# Designing an antibody Fv against a putative bacteriocin export ABC transporter

How does a binder grip a surface where nonpolar side chains lie scattered among charged ones? Covering a leucine is usually favorable, but covering the carboxylate beside it strips away water that must be replaced by a suitable partner. That is the problem at this site on a putative bacteriocin export ABC transporter from Abiotrophia, where helices and a loop mix acidic, basic and hydrophobic groups.

Target sequence: MIHLAHIDKKFGRHQVLKDVNLDVPAHSFTVIHGKSGSGKSTLLNILGLLTHYDAGQYQLFGQPAPAPYSSQAMKLRREAISYVFQNFALIDNESIEQNLKLASHYLPKSQASRQAMLAALEAVNLDLPLKTKVYTMSGGEKQRLALARLKLRDSRLILADEPTGSLDAENKTIIIQLLRSFADQGKAVLVVTHDPDFLEVADSRMELN

Starting Fv: VH: QVQLQESGPGLVKPSETLSLTCTVSGFSDEGYNLHWVRQAPGKGLEWLGVIYGDEIALYNTPFTSRLTISVDTSKNQFSLKLSSVTAADTAVYYCARTKSRAFSHWGQGTLVTVSS VL: EIVLTQSPDFQSVTPKEKVTITCRASQSVYLFVHWYQQKPDQSPKLLIKHLSFLESGIPSRFSGSGSGTDFTLTINSLEAEDAATYYCQQSFSRPFTFGQGTKLEIK

Structure prediction before any mutation:
């Protein structure tokens, strides 16, 4: 799925990534950990085709990764890559259904159906009506809705940035196990986190310094 | 605090329709998920189905042709109808509510006997 | 559907002893297993949710453990009031299913 060789990245004064090497196969759960400011989010942005790198090689899905500004990158971000954020990246004033419809905008009608939305919610154990407004939901429920979005899109690569950072212990455990299940179902899952609980489910791990 | 109470006839003749009501009181007008679970005498628990607050119902596969779960939101009442009953449908019927799919709230149950 | 098989079906136990009840799933259900206690003529009562999280008001002598397909409910020091039937339930996939039950009686 992902192969990085000798990746470097600088922002102005600071070299954020130096000589980064990484392999992320399908059916895998990879954890990237390290101290705040170690470049974890920058690495995710490079992997997600949101920013370019300065040196090295990046292969994505067996091909050289396209430039972030290209039409190929836009297609991959739309269809093959899903992001999971600590802040959920949901539209709070809209319903579950409306948030799911936005995720399915470029999908076949069968993947955008009410039945497909209910199946996506089933896959993440979220038992709320489709008309539920997001602002009424708990943090754990919001993060499960974010995971339902990626199930509905059937993305091949999941990039998660501190996906449990705002959750209590029970909801954290639920989210970790859901992400593990997605990897077991064929997806490549990469999590950037400080939380050691992710290490117990990881197939591989990498520390950034 | 949420309270659930089942009501309905305790005796139903074979081939007829079993009809039960679950009344929800004490709390909550948010999105409900209400489940029906039954327990034959001396046996284990069997999940029948769920209805959501938007009136979407999902059923356990053996019951899809015979079972209807519905809601009257104006009365906070949920209904179960099971058609073409046999002695095998004799059970205590529970309505129940989940939090994260764990059944945290149960009604007291009502025994329905199917007998000619 | 996912079948849950409990063991034993029945156990006669002495107060103060440690009791274990097992639940095996026909496929992985991850942590999505819950445990219930049911006393005669009562509705089930949730004890443990999501493998190991104790429901509010449940005594700490109850605990849950396991992973994937094999799960255990433990009562560390049995009390007389714990005589009941115990069920595991999975919520990973619909239809939700329950184990066949384990009856504990006081010797």
């Amino acid at each position: 799925m992902i192969h990085l060789a000798h990746i470097d990245k600088k922002f102005g004064r600071h070299q954020v990534l130096k000589d980064v090497n990484l392999d992320v196969p399908a059916h895998s759960f990879t954890v990237i950990h390290g101290k705040s400011g170690s470049g974890k989010s920058t690495l995710l942005n490079i992997l997600g085709l949101l920013t370019h790198y300065d040196a090295g090689q990046y292969q994505l899905f067996g091909q050289p990764a396209p430039a972030p500004y290209s039409s190929q990158a836009m297609k991959l971000r739309r269809e093959a890559i899903s992001y999971v954020f600590q802040n959920f990246a949901l539209i709070d004033n809209e319903s579950i259904e409306q948030n799911l419809k936005l995720a399915s905008h470029y999908l076949p009608k069968s993947q955008a159906s009410r039945q497909a939305m209910l199946a996506a919610l089933e896959a993440v154990n979220l038992d709320l009506p489709l008309k539920t407004k997001v602002y009424t939901m708990s943090g754990g429920e919001k993060q499960r809705l974010a995971l339902a979005r990626l199930k509905l899109r059937d993305s091949r690569l999941i990039l998660a940035d501190e996906p449990t950072g705002s959750l209590d212990a029970e909801n954290k455990t639920i989210i970790i196990q859901l992400l593990r299940s997605f990897a077991d179902q064929g997806k490549a899952v990469l999590v950037v986190t400080h939380d050691p609980d992710f290490l117990e489910v990881a197939d591989s791990r990498m520390e950034l310094n | 605090q949420v309270q659930l109470q089942e009501s309905g006839p305790g005796l139903v003749k074979p081939s007829e329709t079993l009809s039960l009501t679950c009344t929800v009181s004490g709390f909550s007008d948010e999105g409900y998920n209400l489940h029906w679970v039954r327990q034959a005498p001396g046996k284990g628990l069997e999940w029948l189905g769920v209805i959501y607050g938007d009136e979407i119902a999902l059923y356990n596969t053996p019951f899809t042709s015979r079972l209807t779960i519905s809601v009257d939101t104006s009365k906070n009442q949920f209904s179960l109808k099971l058609s073409s009953v046999t002695a095998a449908d004799t059970a205590v019927y529970y309505c129940a509510r989940t939090k994260s799919r764990a059944f945290s709230h149960w009604g007291q149950g009502t025994l329905v006997t199917v007998s000619s | 559907e996912i079948v849950l098989t409990q063991s034993p079906d029945f156990q006669s136990v002495t107060p103060k002893e440690k009791v274990t009840i097992t639940c095996r799933a026909s496929q992985s259900v991850y942590l999505f297993v819950h445990w219930y206690q049911q006393k005669p003529d009562q509705s089930p009562k949730l004890l443990i949710k999501h493998l190991s999280f104790l429901e509010s008001g449940i005594p700490s002598r109850f605990s849950g453990s396991g992973s994937g397909t094999d799960f255990t409910l433990t009562i560390n020091s049995l009390e007389a009031e714990d005589a009941a039937t115990y069920y595991c339930q999975q919520s990973f996939s619909r239809p939700f299913t329950f184990g066949q039950g384990t009856k504990l009686e006081i010797k």

None of these binders has been made or assayed, so every structure and binding effect is a prediction. Numbering runs sequentially along each chain and follows no antibody scheme. Binder residues are marked heavy or light, and all others belong to the target. Each design modifies the best so far, called the working design, and replaces it only if predicted to bind better.

1. Light Leu31, in CDR-L1, rests against Thr173, Ile174 and Gln177 on a target helix. Do you think light L31I pushes affinity up or down? Up, by prediction, and the mutation enters the working design. The isoleucine keeps Thr173 and Gln177 but lets go of Ile174, while light Phe32 gains contact with Gln177. Branching closer to the backbone may help the loop settle against this helix.

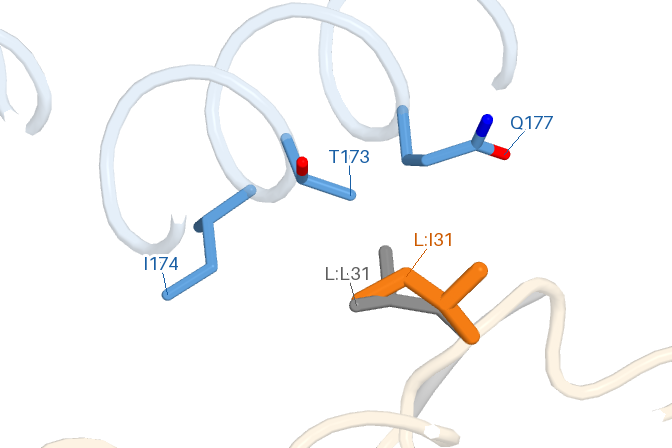
Light L31I beside Thr173, Ile174 and Gln177, with the old side chain gray, the new one orange and target residues blue. The close-ups each come from a single predicted structure, whose polar contacts are dashed; the text goes by what most predictions agree on, which may be fewer bonds.

2. Heavy Glu30 in CDR-H1 only grazes Thr136, while light Phe53 in CDR-L2 lies across Ala169, Glu170 and Thr173. What happens to binding with heavy E30Q + light F53K? It is predicted to get much weaker, so the working design stands. The variant cannot be placed reliably on the target. Losing the aromatic cover over the helix is a plausible cause, though the two mutations cannot be judged separately.

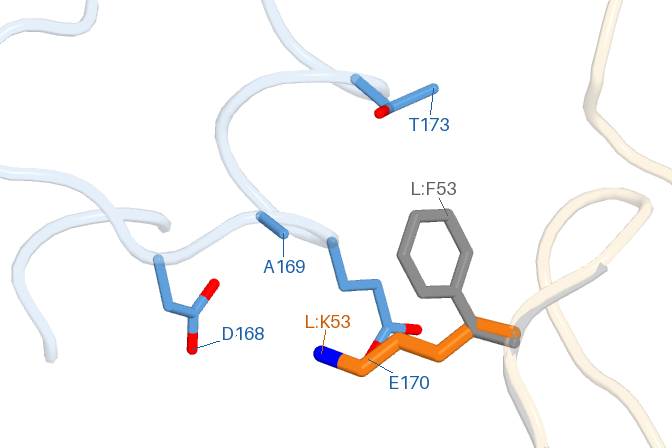
Light F53K near target Ala169, Glu170 and Thr173, with the variant laid onto the earlier design's pose.

3. Heavy Gly53 in CDR-H2 brushes Pro129, and light Leu51 in CDR-L2 has no lasting contact with the target. Is binding enhanced by heavy G53S + light L51A? Yes, predicted binding is enhanced, and both mutations carry forward. The serine still only brushes Pro129, the alanine has no steady partner, and light Arg94 loses its salt bridge to Asp127. The contacts do not explain this gain.

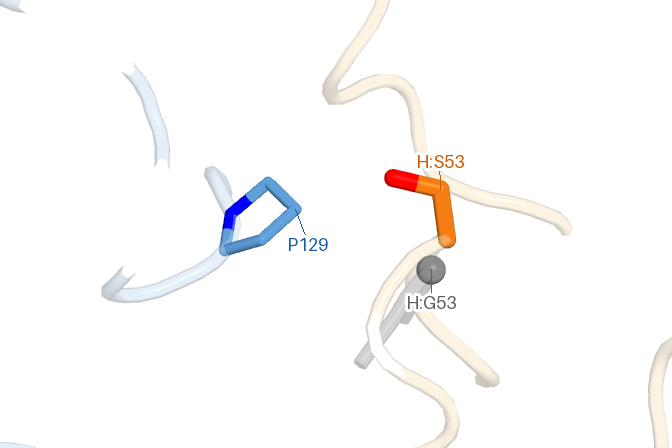
Heavy G53S beside target Pro129.

4. Heavy Asp54 in CDR-H2 sits against Pro129, heavy Ser100 in CDR-H3 hydrogen-bonds to Arg144, and light Ser91 in CDR-L3 just reaches Asn125. Which way would you expect heavy D54S + heavy S100E + light S91Y to move affinity? Down, in the prediction, and the set is dropped. The new glutamate forms a salt bridge with Arg144 but also approaches Glu170. The tyrosine leans on Asn125, and the serine merely skims Arg114 and Leu118. Repulsion from Glu170, or loss of the aspartate, may outweigh the new ion pair.

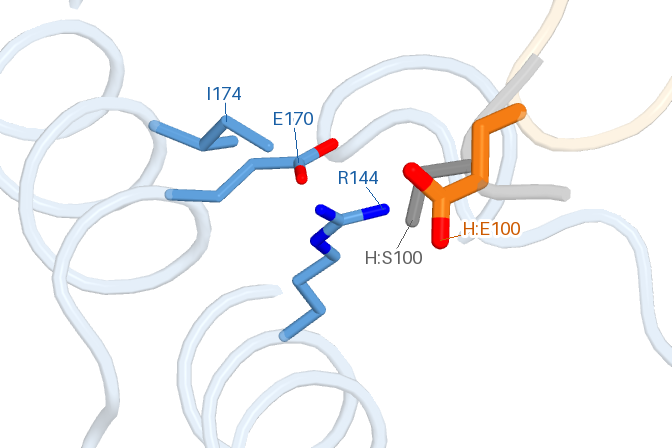
Heavy S100E among target Arg144, Glu170 and Ile174.

5. In CDR-H1, heavy Gly31 lightly touches Leu128, Pro129 and Thr132, and heavy Asn33 hydrogen-bonds to the Asp127 backbone. Light Tyr30 in CDR-L1 covers Arg180, Ser181 and Asp184, hydrogen-bonding to the last. What follows from heavy G31N + heavy N33I + light Y30N? Modelled binding weakens, and none is kept. Heavy Asn31 meets Thr132 and heavy Ile33 lies along Asp127, Leu128 and Pro129, but light Asn30 scarcely reaches its helix. The added packing probably fails to repay the lost ring and polar contacts.

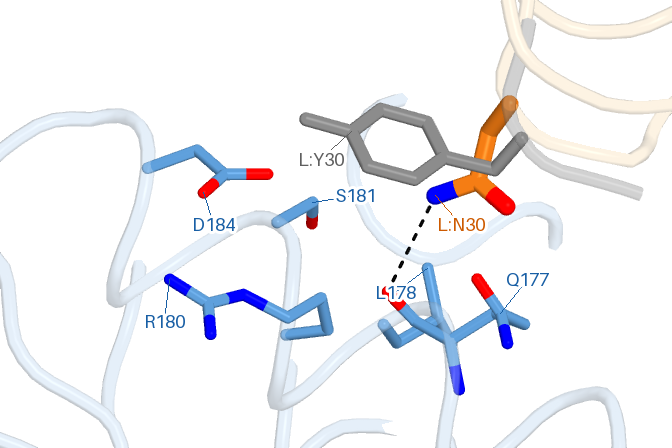
Light Y30N facing target Gln177, Arg180, Ser181 and Asp184.

6. Heavy Asp54 rests on Pro129 in the working design. Does heavy D54L enhance binding? No, predicted binding is diminished, and the aspartate stays. Leucine finds no stable contact with the target. Although the two side chains branch alike, this spot may prefer a polar, negative group, perhaps because Arg114 and Lys131 are in the vicinity.

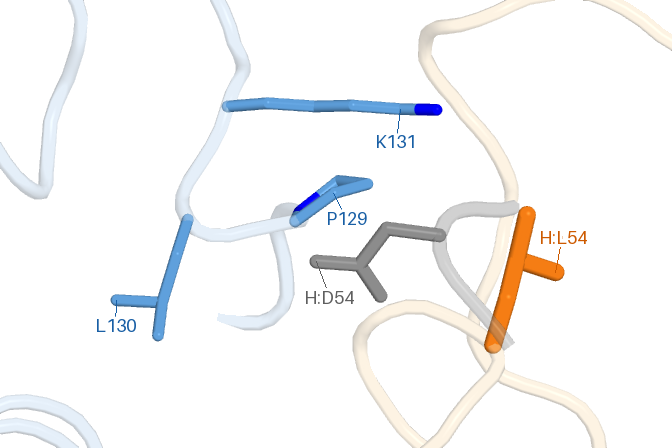
Heavy D54L near target Pro129, Leu130 and Lys131.

7. Methionine is longer and more flexible than the heavy Asp54 that touches Pro129. In your view, does heavy D54M raise affinity or lower it? It lowers computed affinity sharply and is set aside. Methionine also fails to hold a contact, while heavy Tyr52 shifts its packing from Asp127 to Leu118 and light Phe32 leaves Ile174. Removing the aspartate appears to disturb the fit beyond its own position.

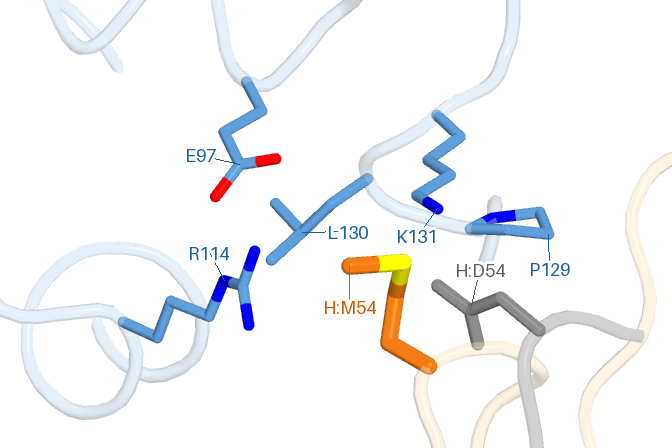
Heavy D54M with target Arg114, Pro129 and Lys131.

8. Heavy Asp54 still meets Pro129, and light Ile31 meets Thr173 and Gln177. How does binding respond to heavy D54E + light I31L? It is predicted to fall steeply, leaving the working design unchanged. No dependable bound structure emerges. The light mutation reverses the favorable one in design 1, and glutamate may hold its charge too far out, but their shares of the loss are unknown.

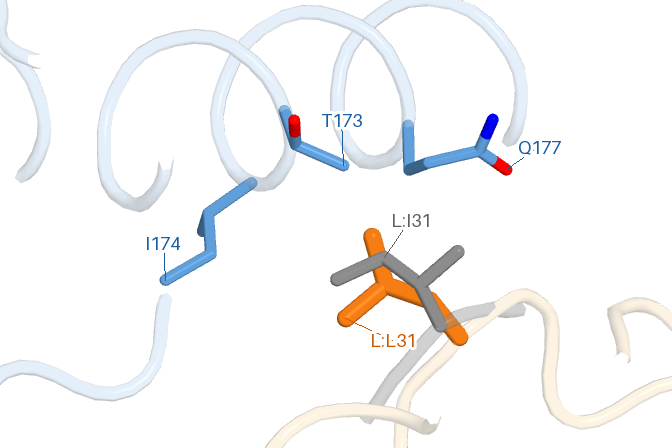
Light I31L with target Thr173, Ile174 and Gln177.

9. Heavy Gly31 skims the target loop, where heavy Tyr52 of CDR-H2 hydrogen-bonds to Asp127 and covers it along with Leu128 and Pro129. Heavy Arg101 in CDR-H3 makes a salt bridge to Glu122 and a hydrogen bond to Asn125. Is binding strengthened by heavy G31V + heavy Y52E + heavy R101G? Yes, the predicted gain is large, and all three join the working design. The backbones of heavy Gly101 and heavy Ser100 now hydrogen-bond to Asp127, and that of light Ser91 to Asn125. Heavy Glu52 lies against Leu118 and Glu122, despite the latter's like charge, and heavy Val31 has no steady contact. Removing bulk may let the main chain approach the target loop, though no single mutation can take the credit.

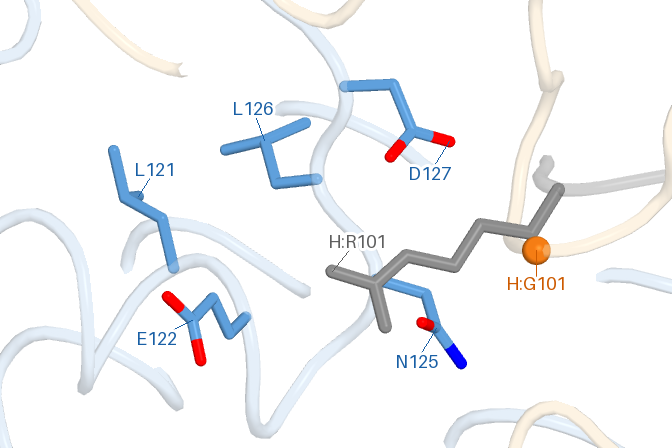
Heavy R101G beside target Glu122, Asn125 and Asp127.

10. Heavy Tyr32 in CDR-H1 leans on Pro129. Would you say heavy Y32F sends affinity up or down? Neither, as far as the prediction shows, so tyrosine remains. Phenylalanine only grazes Pro129, but heavy Val31 takes up that contact and heavy Asn33 gains a hydrogen bond to Asp127. The hydroxyl seems dispensable, perhaps because the neighbors compensate.

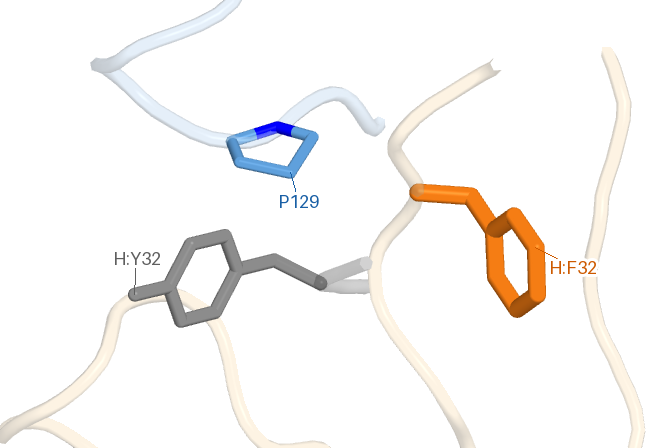
Heavy Y32F at target Pro129, with the old binder laid onto the new pose.

11. Heavy Asn33 now sits against Asp127, and light Ile31 against Thr173 and Gln177. What happens if we go with heavy N33S + light I31Y? Predicted binding becomes far weaker, and both are discarded. Serine hardly reaches Asp127, while tyrosine touches the same two residues as isoleucine did. The serine may be too short, or the ring too bulky to fit as snugly against the helix.

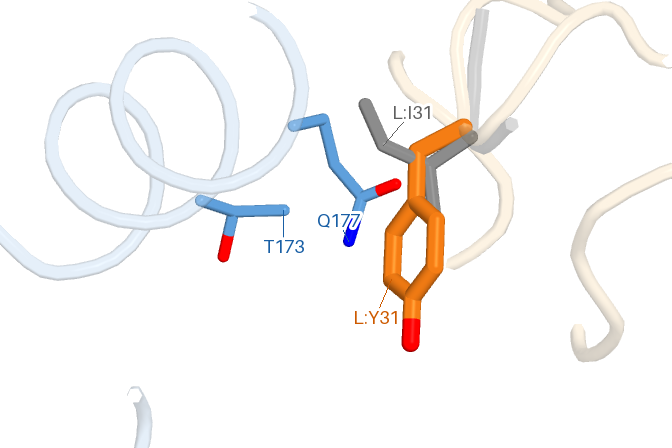
Light I31Y against target Thr173 and Gln177.

12. In CDR-H2, heavy Ser53 brushes Arg114 and Leu118, while heavy Ile56 presses on both and on Gln115. Light Lys49, a framework residue, forms a salt bridge with Glu170. Is binding improved by heavy S53Y + heavy I56V + light K49N? No, it is predicted to be greatly diminished, and the working design holds. Tyrosine reaches Pro129, but valine retains only Leu118, and asparagine offers Glu170 a neutral hydrogen bond. Thinner packing and the missing positive charge could both contribute.

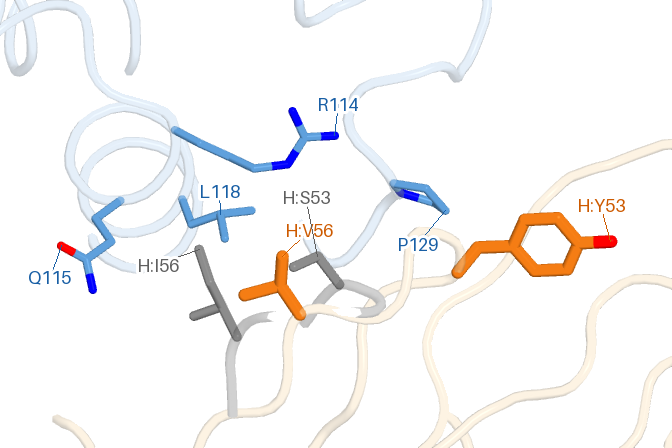
Heavy I56V and heavy S53Y with target Arg114, Gln115, Leu118 and Pro129.

13. Heavy Ile56 spans Arg114, Gln115 and Leu118, and light Phe32 in CDR-L1 covers Gln177 and Leu178. Where do you suppose heavy I56T + light F32L takes affinity? A long way down, as computed, so neither is retained. The bound arrangement is too uncertain to describe. One mutation adds polarity and the other removes a ring, which may loosen the hold on two helices at once.

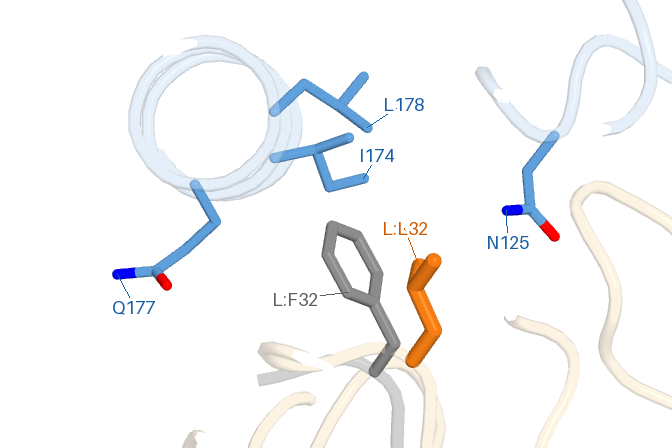
Light F32L near target Asn125, Ile174, Gln177 and Leu178.

14. Heavy Arg97 in CDR-H3 makes only glancing contact with Asp127, whereas light Tyr30 engages Arg180, Ser181 and Asp184. What does heavy R97N + light Y30H do to binding? It weakens it greatly in the prediction, and the pair is left behind. The asparagine has no stable target partner, and histidine keeps only Ser181, giving up the hydrogen bond to Asp184. As in design 5, a shorter side chain seems unable to match the tyrosine's reach, though losing a positive charge near Asp127 may also matter.

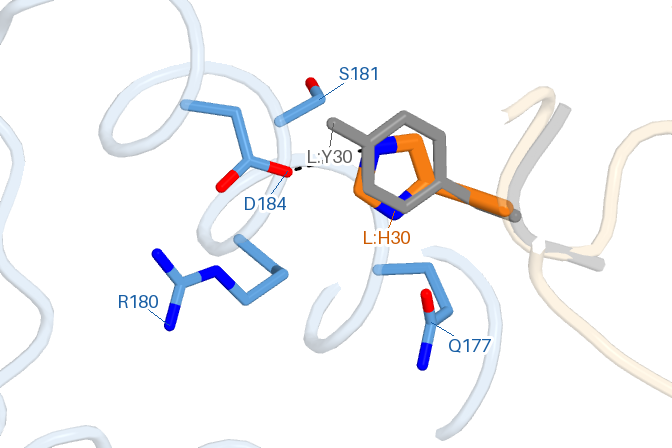
Light Y30H beside target Arg180, Ser181 and Asp184.

15. Heavy Asn33 touches Asp127, which also accepts a hydrogen bond from heavy Thr98 in CDR-H3. Does heavy N33D + heavy T98S enhance binding? No, modelled binding is much diminished, and neither is adopted. Serine preserves the hydrogen bond, but the new aspartate puts its negative charge next to Asp127. Repulsion between the carboxylates is the likeliest explanation, although the lost threonine methyl cannot be ruled out.

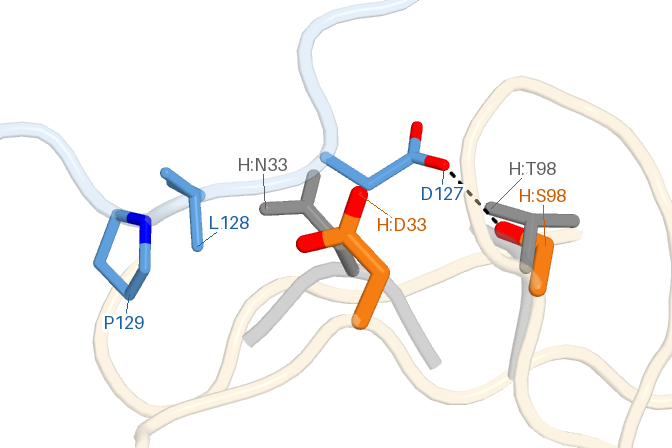
Heavy N33D and heavy T98S around target Asp127, Leu128 and Pro129.

16. Heavy Gly101 hydrogen-bonds to Asp127 through its backbone. Do you expect heavy G101T to push affinity up or down? In neither direction, it seems, since predicted binding is about the same, and glycine stays. Threonine trades that bond for packing and a hydrogen bond with Asn125, while heavy Asn33 picks up a hydrogen bond to Asp127. The exchanges probably balance.

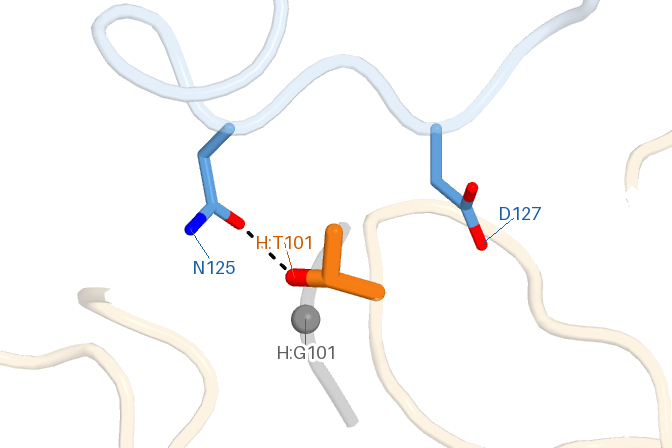
Heavy G101T beside target Asn125 and Asp127.

The best overall is design 9, predicted to bind far better than the starting Fv. It carries heavy G31V + Y52E + G53S + R101G and light L31I + L51A.

Final Fv: VH: QVQLQESGPGLVKPSETLSLTCTVSGFSDEVYNLHWVRQAPGKGLEWLGVIESDEIALYNTPFTSRLTISVDTSKNQFSLKLSSVTAADTAVYYCARTKSGAFSHWGQGTLVTVSS VL: EIVLTQSPDFQSVTPKEKVTITCRASQSVYIFVHWYQQKPDQSPKLLIKHASFLESGIPSRFSGSGSGTDFTLTINSLEAEDAATYYCQQSFSRPFTFGQGTKLEIK

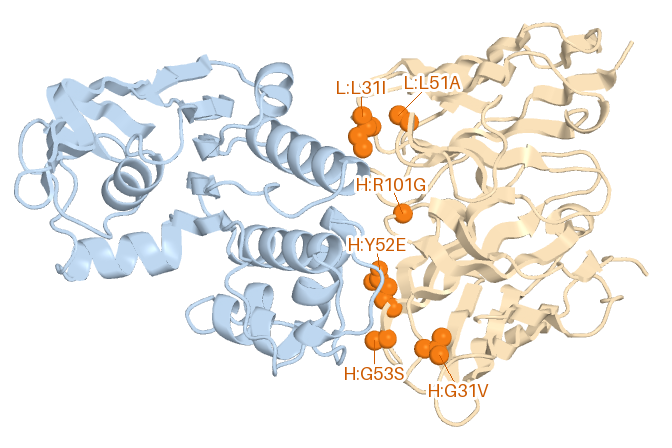
The whole final complex, with the target pale blue, the binder pale orange and side chains that differ from the start as orange spheres.

So what does this target want? Along the helix from Ala169 to Asp184, the predictions favor aromatic residues at light 30, 32 and 53, with tyrosine at light 30 reaching Asp184, and isoleucine over leucine at light 31. Light Lys49 and light His50 give Glu170 charged and polar partners, while heavy Ile56 covers the patch around Leu118. Apart from light 31, these preferences rest on modelled contacts or combined mutations, so they are less certain individually.

At the target loop, the predictions favor neutral hydrogen-bonding groups around Asp127, supplied by heavy Asn33, heavy Thr98 and the CDR-H3 backbone, with light Ser91 meeting Asn125. Glycine and threonine serve about equally at heavy 101, as do tyrosine and phenylalanine at heavy 32. The predictions argue against replacing heavy Asp54 with a hydrophobic residue, shrinking the side chains that cover the helices, or adding acids beside Asp127 or Glu170. Charge still has to be judged locally, since the best design tolerates heavy Glu52 next to Glu122.